# Fitting an antibody to the strands and loop of a PqqD family protein

Burying a hydrophobic surface is usually favorable, but burying backbone amides is costly unless they find hydrogen-bond partners. The site on this target, a PqqD family protein from Holdemanella, posed both problems: its strands carried aliphatic side chains beside a glycine-containing loop, with basic residues close by. The binder was an antibody Fv.

Target sequence: MKLKDNFITHMSNGEQILVDVSGEFSGLIRNNESAARIVDCLKTETSVSKIVEQLSLEYEASNEELESAVKTVIDKLRSVGAIDE

Starting design: VH: QVQLQQSGPGLVKPSQTLSLTCGISGDSGSSEVPYYNWLRQSPSRGLEWLGRTFSIIGGLNDYAVSMKSRITINPDTSRNQFSLQLNSVTPEDTAVYYCARQIFGDEEIAQGYIDVWGRGTLVTVSS VL: QSVLTQPPSASGTPGQRVTISCSGSSSNKIGYDVNWYQQVPGKPPKLLIYYDNKRPSGVSDRFSGSKSGTSASLAISGLQSEDEADYYCEAGILGVPDLVFGGGTKLTVL

The predicted pose of the binder on its target:
């Protein structure tokens, strides 16, 4: 899975902003710093397990906590059609 | 507070290009992520959204499906302005034209709302 | 093409409660965000309610919004003569960037 190419990211005041340049999603997505890190991992083809493995090197959270956070972000992106499965 | 100041001619001949400019002043919301919109209002068509530009990311524009072939919106960040060009106008394009700011608030996923409207400019298309 | 349907007119007497409906279709994004605008004659529209039921600063709590399914409603309690205006709902369309406005409701205070 990966973030669709039409969704571009932009950092503003410690938040990540996502917009759909195709216009099919006409809104805006805001991510805090931890969610932004997960989205950055999705800029290349990946999986939940690969993202959790990468984040376990950067954070002291358990793998269960990381997996829950990763799935939450992916579900948010899926809700607006931002994920290429 | 943000204020929008419209300028442009009020009379345009059929087949010509309608051109309007909107100046943006008083933008104190640097944390806001605004789109700048053009809309119009006429008795026969009501309120119509025409398109928008996202000045933070240059060249990101959305246009109404019905207007795509005739419309151009150009941001000018150096002058804190944005413009509307509508080509090949007919009397059916006679309307009050508005520029407007659209913001998203604090929601994680939001489609936005228009929080500031310009005063409007009546444009008449007539020979 | 998606249409938001509002009654063309509504009326009430001072002190009454009036509701204005806004009905869409499955292709309208009413299930997401519905915004409401007030337009006093001779003036531009003004934001009244955003995101279904939120009031911007400076808008009286006499105004409230609600939504159920593909239908939204604006309520005005304690009706006053200055509420005489046109009221528009607005929502997006699925799959395109377009914003759609309802046809407007002219409110008369009798």
């Amino acid at each position: 899975m990966k973030l669709k190419d039409n969704f571009i990211t932009h950092m503003s005041n410690g938040e990540q902003i996502l917009v759909d340049v195709s216009g099919e999603f006409s809104g805006l997505i805001r991510n805090n710093e931890s969610a932004a890190r997960i989205v950055d991992c999705l800029k290349t083809e990946t999986s939940v397990s690969k993202i959790v493995e990468q984040l376990s090197l950067e954070y002291e959270a358990s793998n269960e906590e990381l997996e829950s956070a990763v799935k939450t972000v992916i579900d948010k992106l899926r809700s607006v059609g931002a994920i290429d499965e | 507070q943000v204020q929008l100041q419209q300028s442009g001619p009020g009379l345009v001949k059929p087949s010509q290009t309608l051109s309007l400019t909107c100046g943006i002043s008083g933008d104190s919301g640097s944390s806001e992520v605004p789109y700048y919109n053009w809309l119009r209002q006429s008795p026969s068509r009501g309120l119509e959204w025409l398109g928008r530009t996202f000045s933070i990311i240059g060249g990101l524009n959305d246009y109404a499906v019905s207007m795509k072939s005739r419309i151009t919106i150009n941001p000018d960040t150096s002058r804190n302005q944005f413009s509307l060009q509508l080509n090949s106008v007919t009397p059916e394009d006679t309307a009050v034209y508005y520029c407007a700011r659209q913001i998203f608030g604090d929601e994680e996923i939001a489609q936005g709302y228009i929080d500031v409207w310009g005063r409007g400019t009546l444009v008449t298309v007539s020979s | 093409q998606s249409v938001l349907t509002q009654p063309p007119s509504a009326s009430g007497t001072p002190g009454q409660r009036v509701t204005i409906s806004c009905s869409g279709s499955s292709s309208n994004k009413i299930g997401y965000d519905v915004n409401w605008y007030q337009q006093v004659p001779g003036k531009p529209p003004k934001l009244l309610i955003y995101y279904d039921n939120k009031r911007p600063s400076g808008v009286s709590d006499r105004f409230s919004g609600s939504k159920s399914g593909t239908s939204a409603s604006l309520a005005i309690s304690g009706l006053q003569s200055e509420d005489e205006a046109d009221y528009y709902c607005e929502a997006g369309i699925l799959g395109v960037p377009d914003l759609v406005f309802g046809g407007g409701t002219k409110l008369t205070v009798l």

All structures and binding outcomes here were computational estimates, and none was measured. HC and LC mark the antibody's heavy and light chains, each numbered sequentially, and residues without a prefix belong to the target. Each variant was built on, and compared with, the best design so far.

## 1. HC A110T + HC Q111F + HC G112P

The predicted effect was strongly negative. In CDR-H3, HC A110 had paired backbone to backbone with L28, HC Q111 had grazed S26 and G27, and HC G112 had made no lasting contact. The variant could not be placed reliably. Proline restricts a backbone that glycine leaves flexible and may have distorted the loop, though no substitution was tested alone.

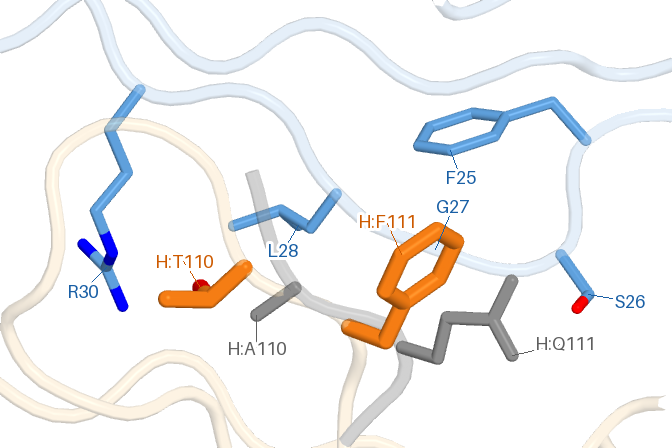
HC Q111F and HC A110T near F25, S26, G27, L28 and R30, overlaid on the earlier pose, with old side chains gray, new ones orange and target residues blue. These views use one predicted model apiece and draw its polar contacts as dashes; the discussion ignores those that don't recur across predictions.

## 2. HC E32S + HC P34A + HC S55A

These substitutions were predicted to boost binding. None of these CDR-H1 and CDR-H2 positions held the target steadily before or after, and HC V33 actually lost its contact with L28, so the contacts did not explain the gain. All three were carried forward.

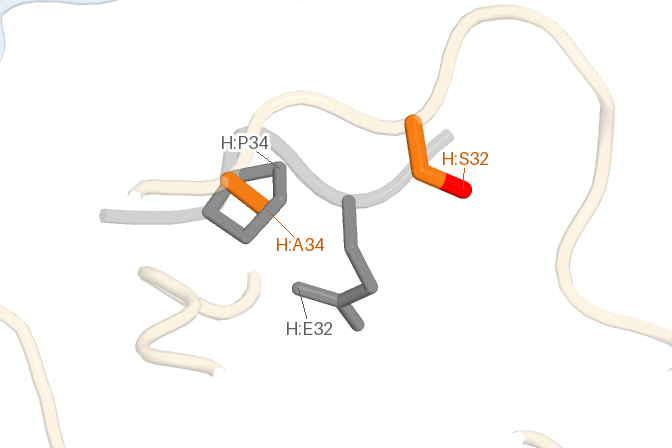
HC E32S and HC P34A, with no target residue close enough to draw.

## 3. HC I56N + HC E108Y + LC G95R

The calculation heavily disfavored this variant and gave it no dependable binding mode. HC I56 had rested against H10, and LC G95 had bonded to the backbone of E24. HC E108 had combined backbone pairing at R30 with a salt bridge to K76. Tyrosine cannot supply that negative charge, one plausible cost among several.

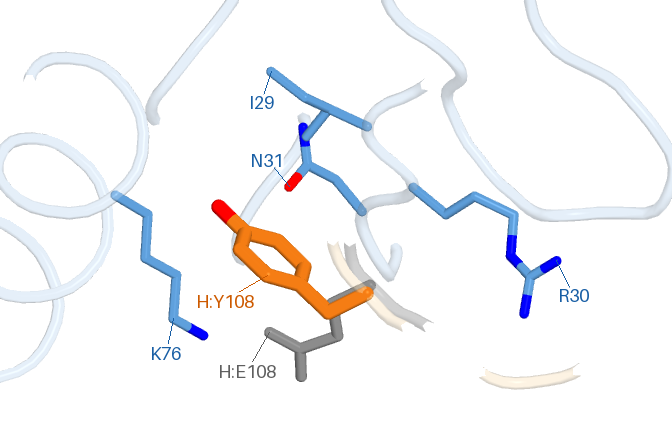
HC E108Y beside I29, R30, N31 and K76.

## 4. HC R52T + HC E108W

This pair was computed to be highly unfavorable, and its placement was uncertain. HC R52 in CDR-H2 had hydrogen-bonded to the S26 backbone, which the much shorter threonine would probably struggle to reach. Tryptophan at HC 108 again removed the acidic partner of K76. The design was unchanged going forward.

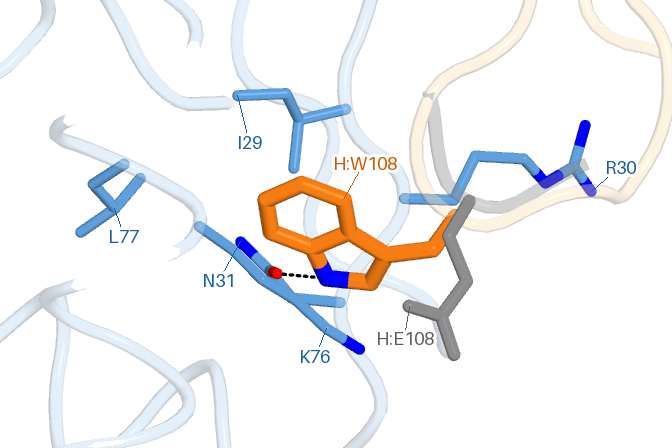
HC E108W beside I29, R30, N31, K76 and L77.

## 5. HC V33G + HC R52N + LC P97G

Binding was predicted to diminish sharply, with no trustworthy complex to inspect. HC V33 had leaned on I17, HC R52 had bonded to S26, and LC P97 in CDR-L3 had lain against G23. The glycines removed nonpolar surface and may also have loosened their loops.

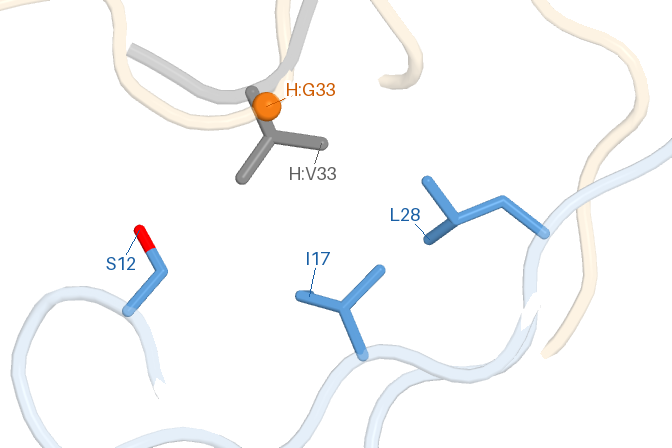
HC V33G near S12, I17 and L28, overlaid on the earlier pose.

## 6. HC V33I + HC G105W + LC G95I

The combination was predicted to be very damaging, and the new contacts could not be assigned. HC V33 had touched I17, while HC G105 and LC G95 had used their backbones to bond with R30 and E24, respectively. Glycine allows close approach and unusual backbone angles, so bulky replacements may have obstructed those bonds.

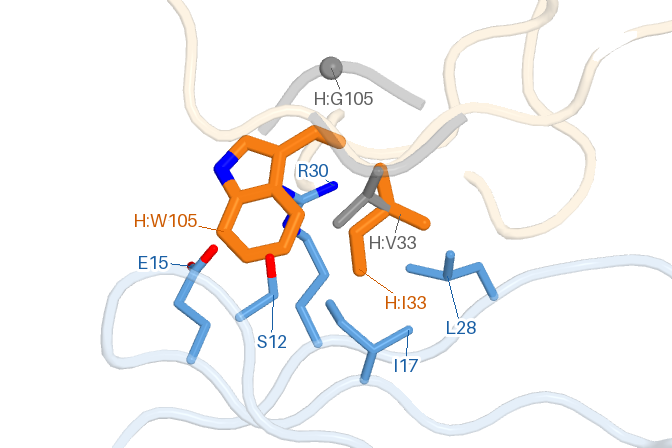
HC V33I and HC G105W near S12, E15, I17, L28 and R30, overlaid on the earlier pose.

## 7. HC R52F + HC D106S

The predicted effect was negative. Phenylalanine has no side-chain donor, and HC F52 gave up the bond to the S26 backbone without finding another steady contact. A hydrogen bond from HC Q111 to S26 also disappeared, whereas HC S106 brushed R30 much as the aspartate had. Weaker polar contact around S26 was the likelier cause.

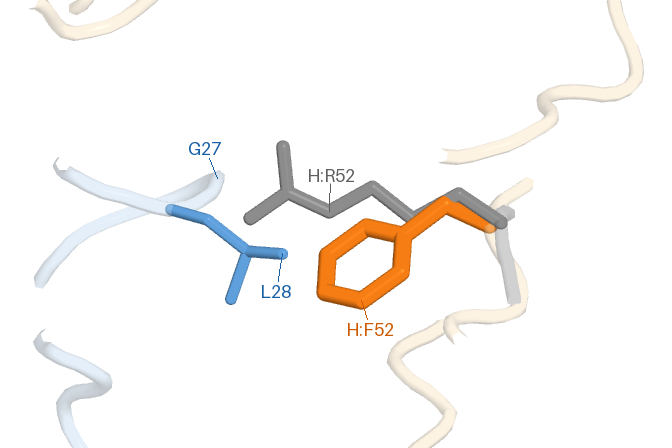
HC R52F near G27 and L28, with the old binder overlaid on the new pose.

## 8. HC F104L + LC P97I

This variant was strongly disfavored by the calculation, which left its orientation unresolved. HC F104 in CDR-H3 had covered L28, and LC P97 had met G23. Both replacements remained hydrophobic, suggesting that shape mattered at one or both positions: leucine lacks the flat aromatic face, and isoleucine lacks proline's backbone constraint.

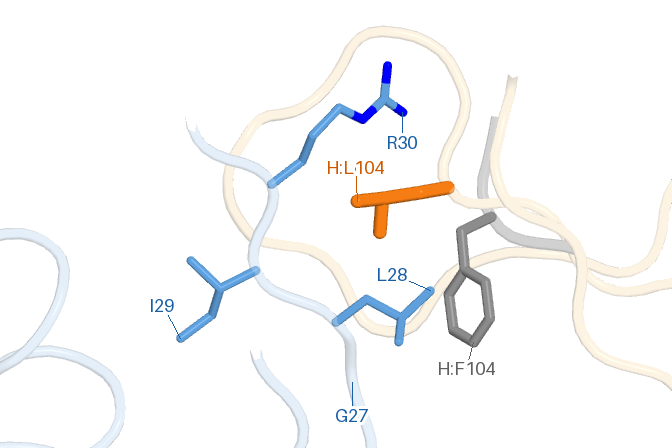
HC F104L beside G27, L28, I29 and R30.

## 9. HC L60M + HC G105I + LC G95I

These changes were computed to be deeply unfavorable and yielded no reliable arrangement. HC L60 in CDR-H2 had nestled against V19 and V21, and methionine was a fairly conservative replacement. The larger chemical change was putting β-branched side chains on the glycines that bonded to R30 and E24, which may have strained both loops.

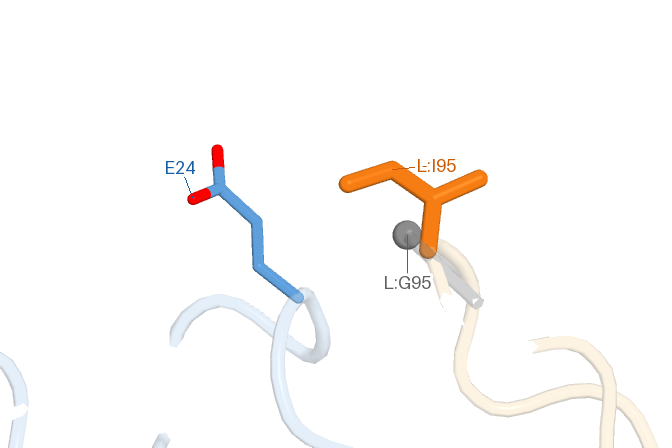
LC G95I near E24, overlaid on the earlier pose.

## 10. HC V33I + HC G105F + LC Y32F

The calculation predicted a large loss of binding and could not settle the antibody on the site. HC V33 had contacted I17, and LC Y32 in CDR-L1 had only skimmed S26. Bulk at HC 105, whose backbone had bonded to R30, was shared with variants 6 and 9, making crowding a reasonable but unisolated explanation.

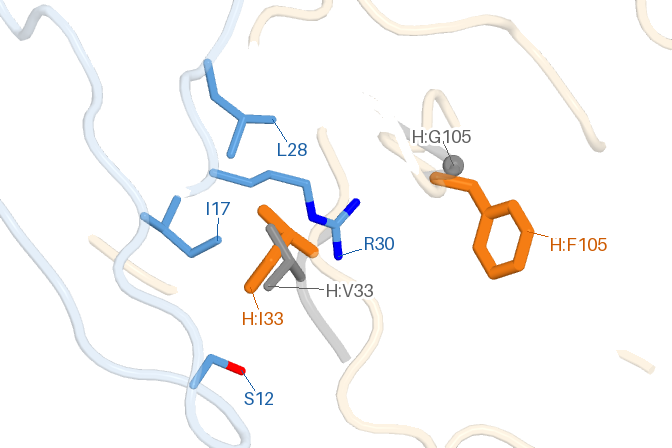
HC V33I and HC G105F near S12, I17, L28 and R30, overlaid on the earlier pose.

## 11. HC S31P + HC F54H + HC D106N

This set was computed to be unfavorable. HC S31 in CDR-H1 had hydrogen-bonded to S12 and N13, and proline kept neither bond. HC F54 had lain against V19 and L28, but the smaller, more polar histidine only grazed V19. HC 106 remained at the fringe of R30, so the losses at the other positions probably mattered more.

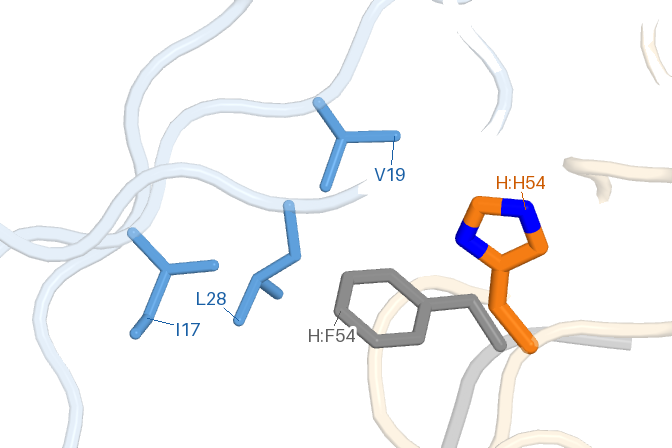
HC F54H beside I17, V19 and L28.

## 12. HC Y35Q + HC F54D + HC F104Y

The predicted effect was severely negative, and no credible complex emerged. HC Y35 had lightly touched V19, HC F54 had covered V19 and L28, and HC F104 had met L28. Aspartate would be costly to bury against these aliphatic residues, and the added hydroxyl at HC 104 may also have fitted poorly.

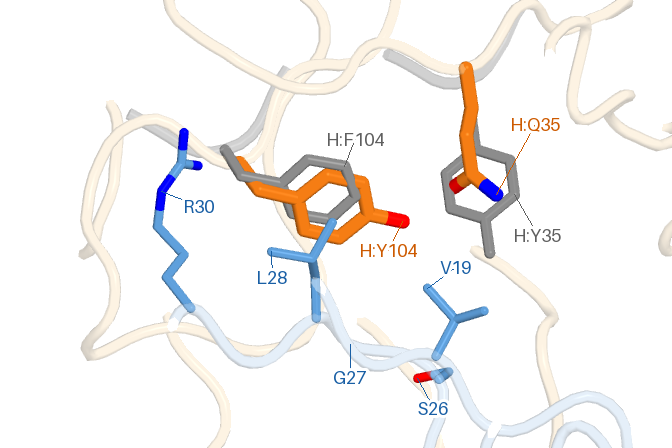
HC F104Y and HC Y35Q near V19, S26, G27, L28 and R30, overlaid on the earlier pose.

## 13. HC F54Q + LC V96A

The pair was predicted to diminish binding greatly, leaving the geometry in doubt. LC V96 had made only glancing contact with G23 and S26, whereas HC F54 had sat firmly on V19 and L28. Like histidine and aspartate, glutamine probably offered too polar a surface for that patch.

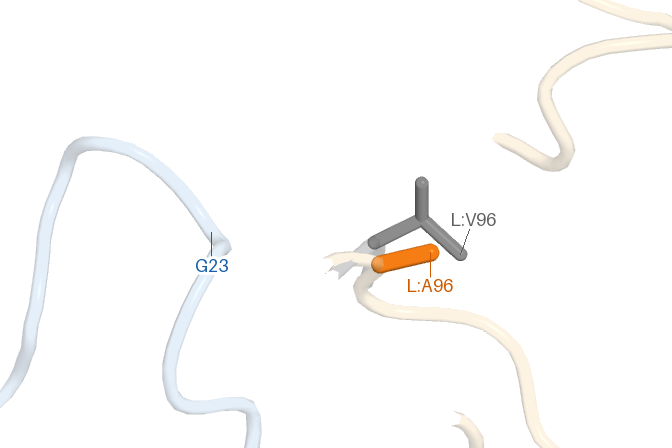
LC V96A beside G23.

## 14. HC S31Y + HC R52Y + HC L60W

These aromatic substitutions were predicted to be highly damaging, with no well-defined binding mode. They replaced the residues that had bonded to S12 and N13, bonded to S26, and contacted V19 and V21, respectively. The rings may have disrupted the polar contacts or overfilled the space beside the valines.

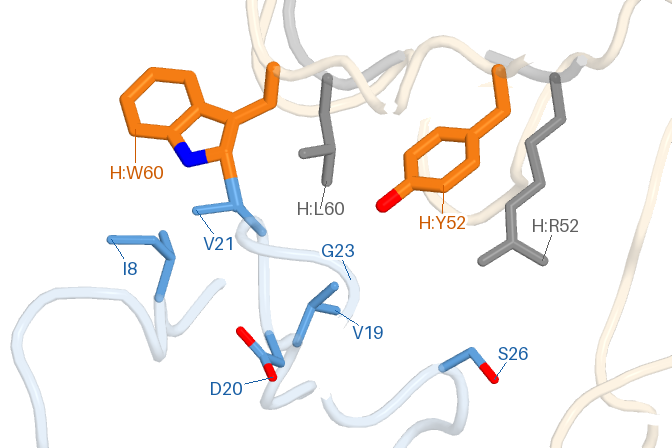
HC L60W and HC R52Y near I8, V19, D20, V21, G23 and S26.

## 15. HC G29L + HC Q111F

The calculation strongly favored this pair. HC 111 traded its hydrogen bond to S26 for contact with F25, an aromatic partner suited to phenylalanine, while HC 29 made no steady contact in either form. Elsewhere, HC Y35 gained bonds to the S26 and G27 backbones, HC F54 reached I17, and HC R52 lost its bond to S26.

The new aromatic contact was the most direct explanation, although an indirect contribution from the leucine remained possible. Both substitutions were carried forward.

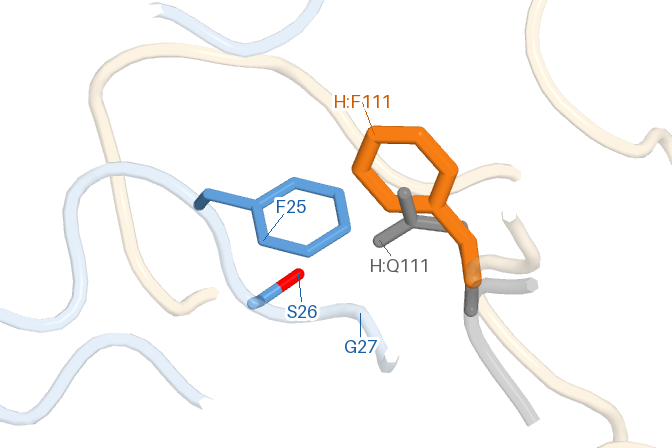
HC Q111F beside F25, S26 and G27.

## 16. HC Q102E + HC A110T + LC Y32N

This variant was predicted to be advantageous. HC T110 kept the backbone pairing with L28 and added packing against it, plausibly because threonine is larger than alanine and suits an extended strand. HC 102 and LC 32 had no persistent contacts before or after. HC F111 spread onto S26 and G27, while HC Y35 lost its bonds to them and HC F104 left G27.

All three substitutions were kept. With HC T110 and HC F111 now accommodated together, HC G112P became the main suspect in variant 1, although the background had changed.

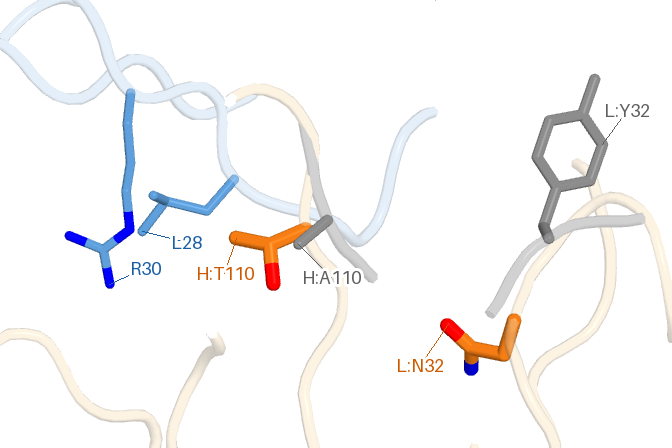
HC A110T and LC Y32N, with L28 and R30 drawn.

## 17. HC L60I + HC E108Y + HC I109H

The outcome was computed to be very unfavorable, and the antibody could not be positioned with confidence. HC L60 had contacted V19 and V21, HC E108 had engaged R30 and K76, and HC I109 had fitted against F25, K76 and V80. Losing the salt bridge while putting polar histidine into a largely nonpolar niche could have undermined the CDR-H3 anchor.

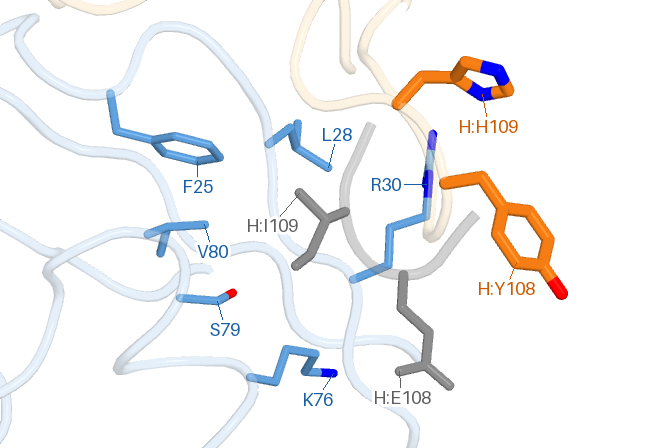
HC I109H and HC E108Y near F25, L28, R30, K76, S79 and V80, overlaid on the earlier pose.

## What the target asked of a binder

Variant 16 was the best design overall, with a confidently modelled interface and predicted binding far better than that of the starting design.

Final design: VH: QVQLQQSGPGLVKPSQTLSLTCGISGDSLSSSVAYYNWLRQSPSRGLEWLGRTFAIIGGLNDYAVSMKSRITINPDTSRNQFSLQLNSVTPEDTAVYYCAREIFGDEEITFGYIDVWGRGTLVTVSS VL: QSVLTQPPSASGTPGQRVTISCSGSSSNKIGNDVNWYQQVPGKPPKLLIYYDNKRPSGVSDRFSGSKSGTSASLAISGLQSEDEADYYCEAGILGVPDLVFGGGTKLTVL

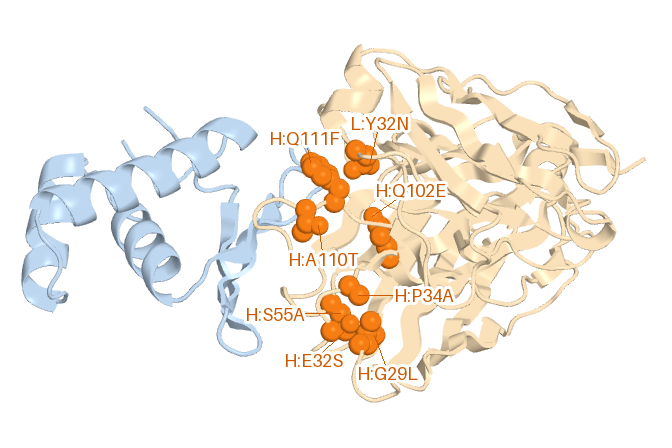
The whole final complex, with the target pale blue, the binder pale orange and side chains that differ from the start shown as orange spheres.

The predictions favored a CDR-H3 that paired with the target's strand, through the backbones of HC T110 at L28 and of HC G105 and HC E108 at R30. Around that pairing, they favored an acid at HC 108 for K76, an aliphatic residue at HC 109 for F25 and V80, and phenylalanines at HC 104 for L28 and HC 111 for F25 through G27.

The neighboring patch of I8, H10, I17, V19 and V21 was met by nonpolar side chains: HC V33, HC F54, HC I56, HC I57 and HC L60. LC P97 covered G23.

The calculations argued against polar residues at HC 54 or HC 109, aromatics in place of HC E108, bulk at HC G105 or LC G95, and proline at HC 112. Every variant replacing HC R52 also fared worse, although its bond to S26 proved dispensable. Because substitutions always came in groups, these preferences remained inferences, best supported where several different replacements pointed the same way.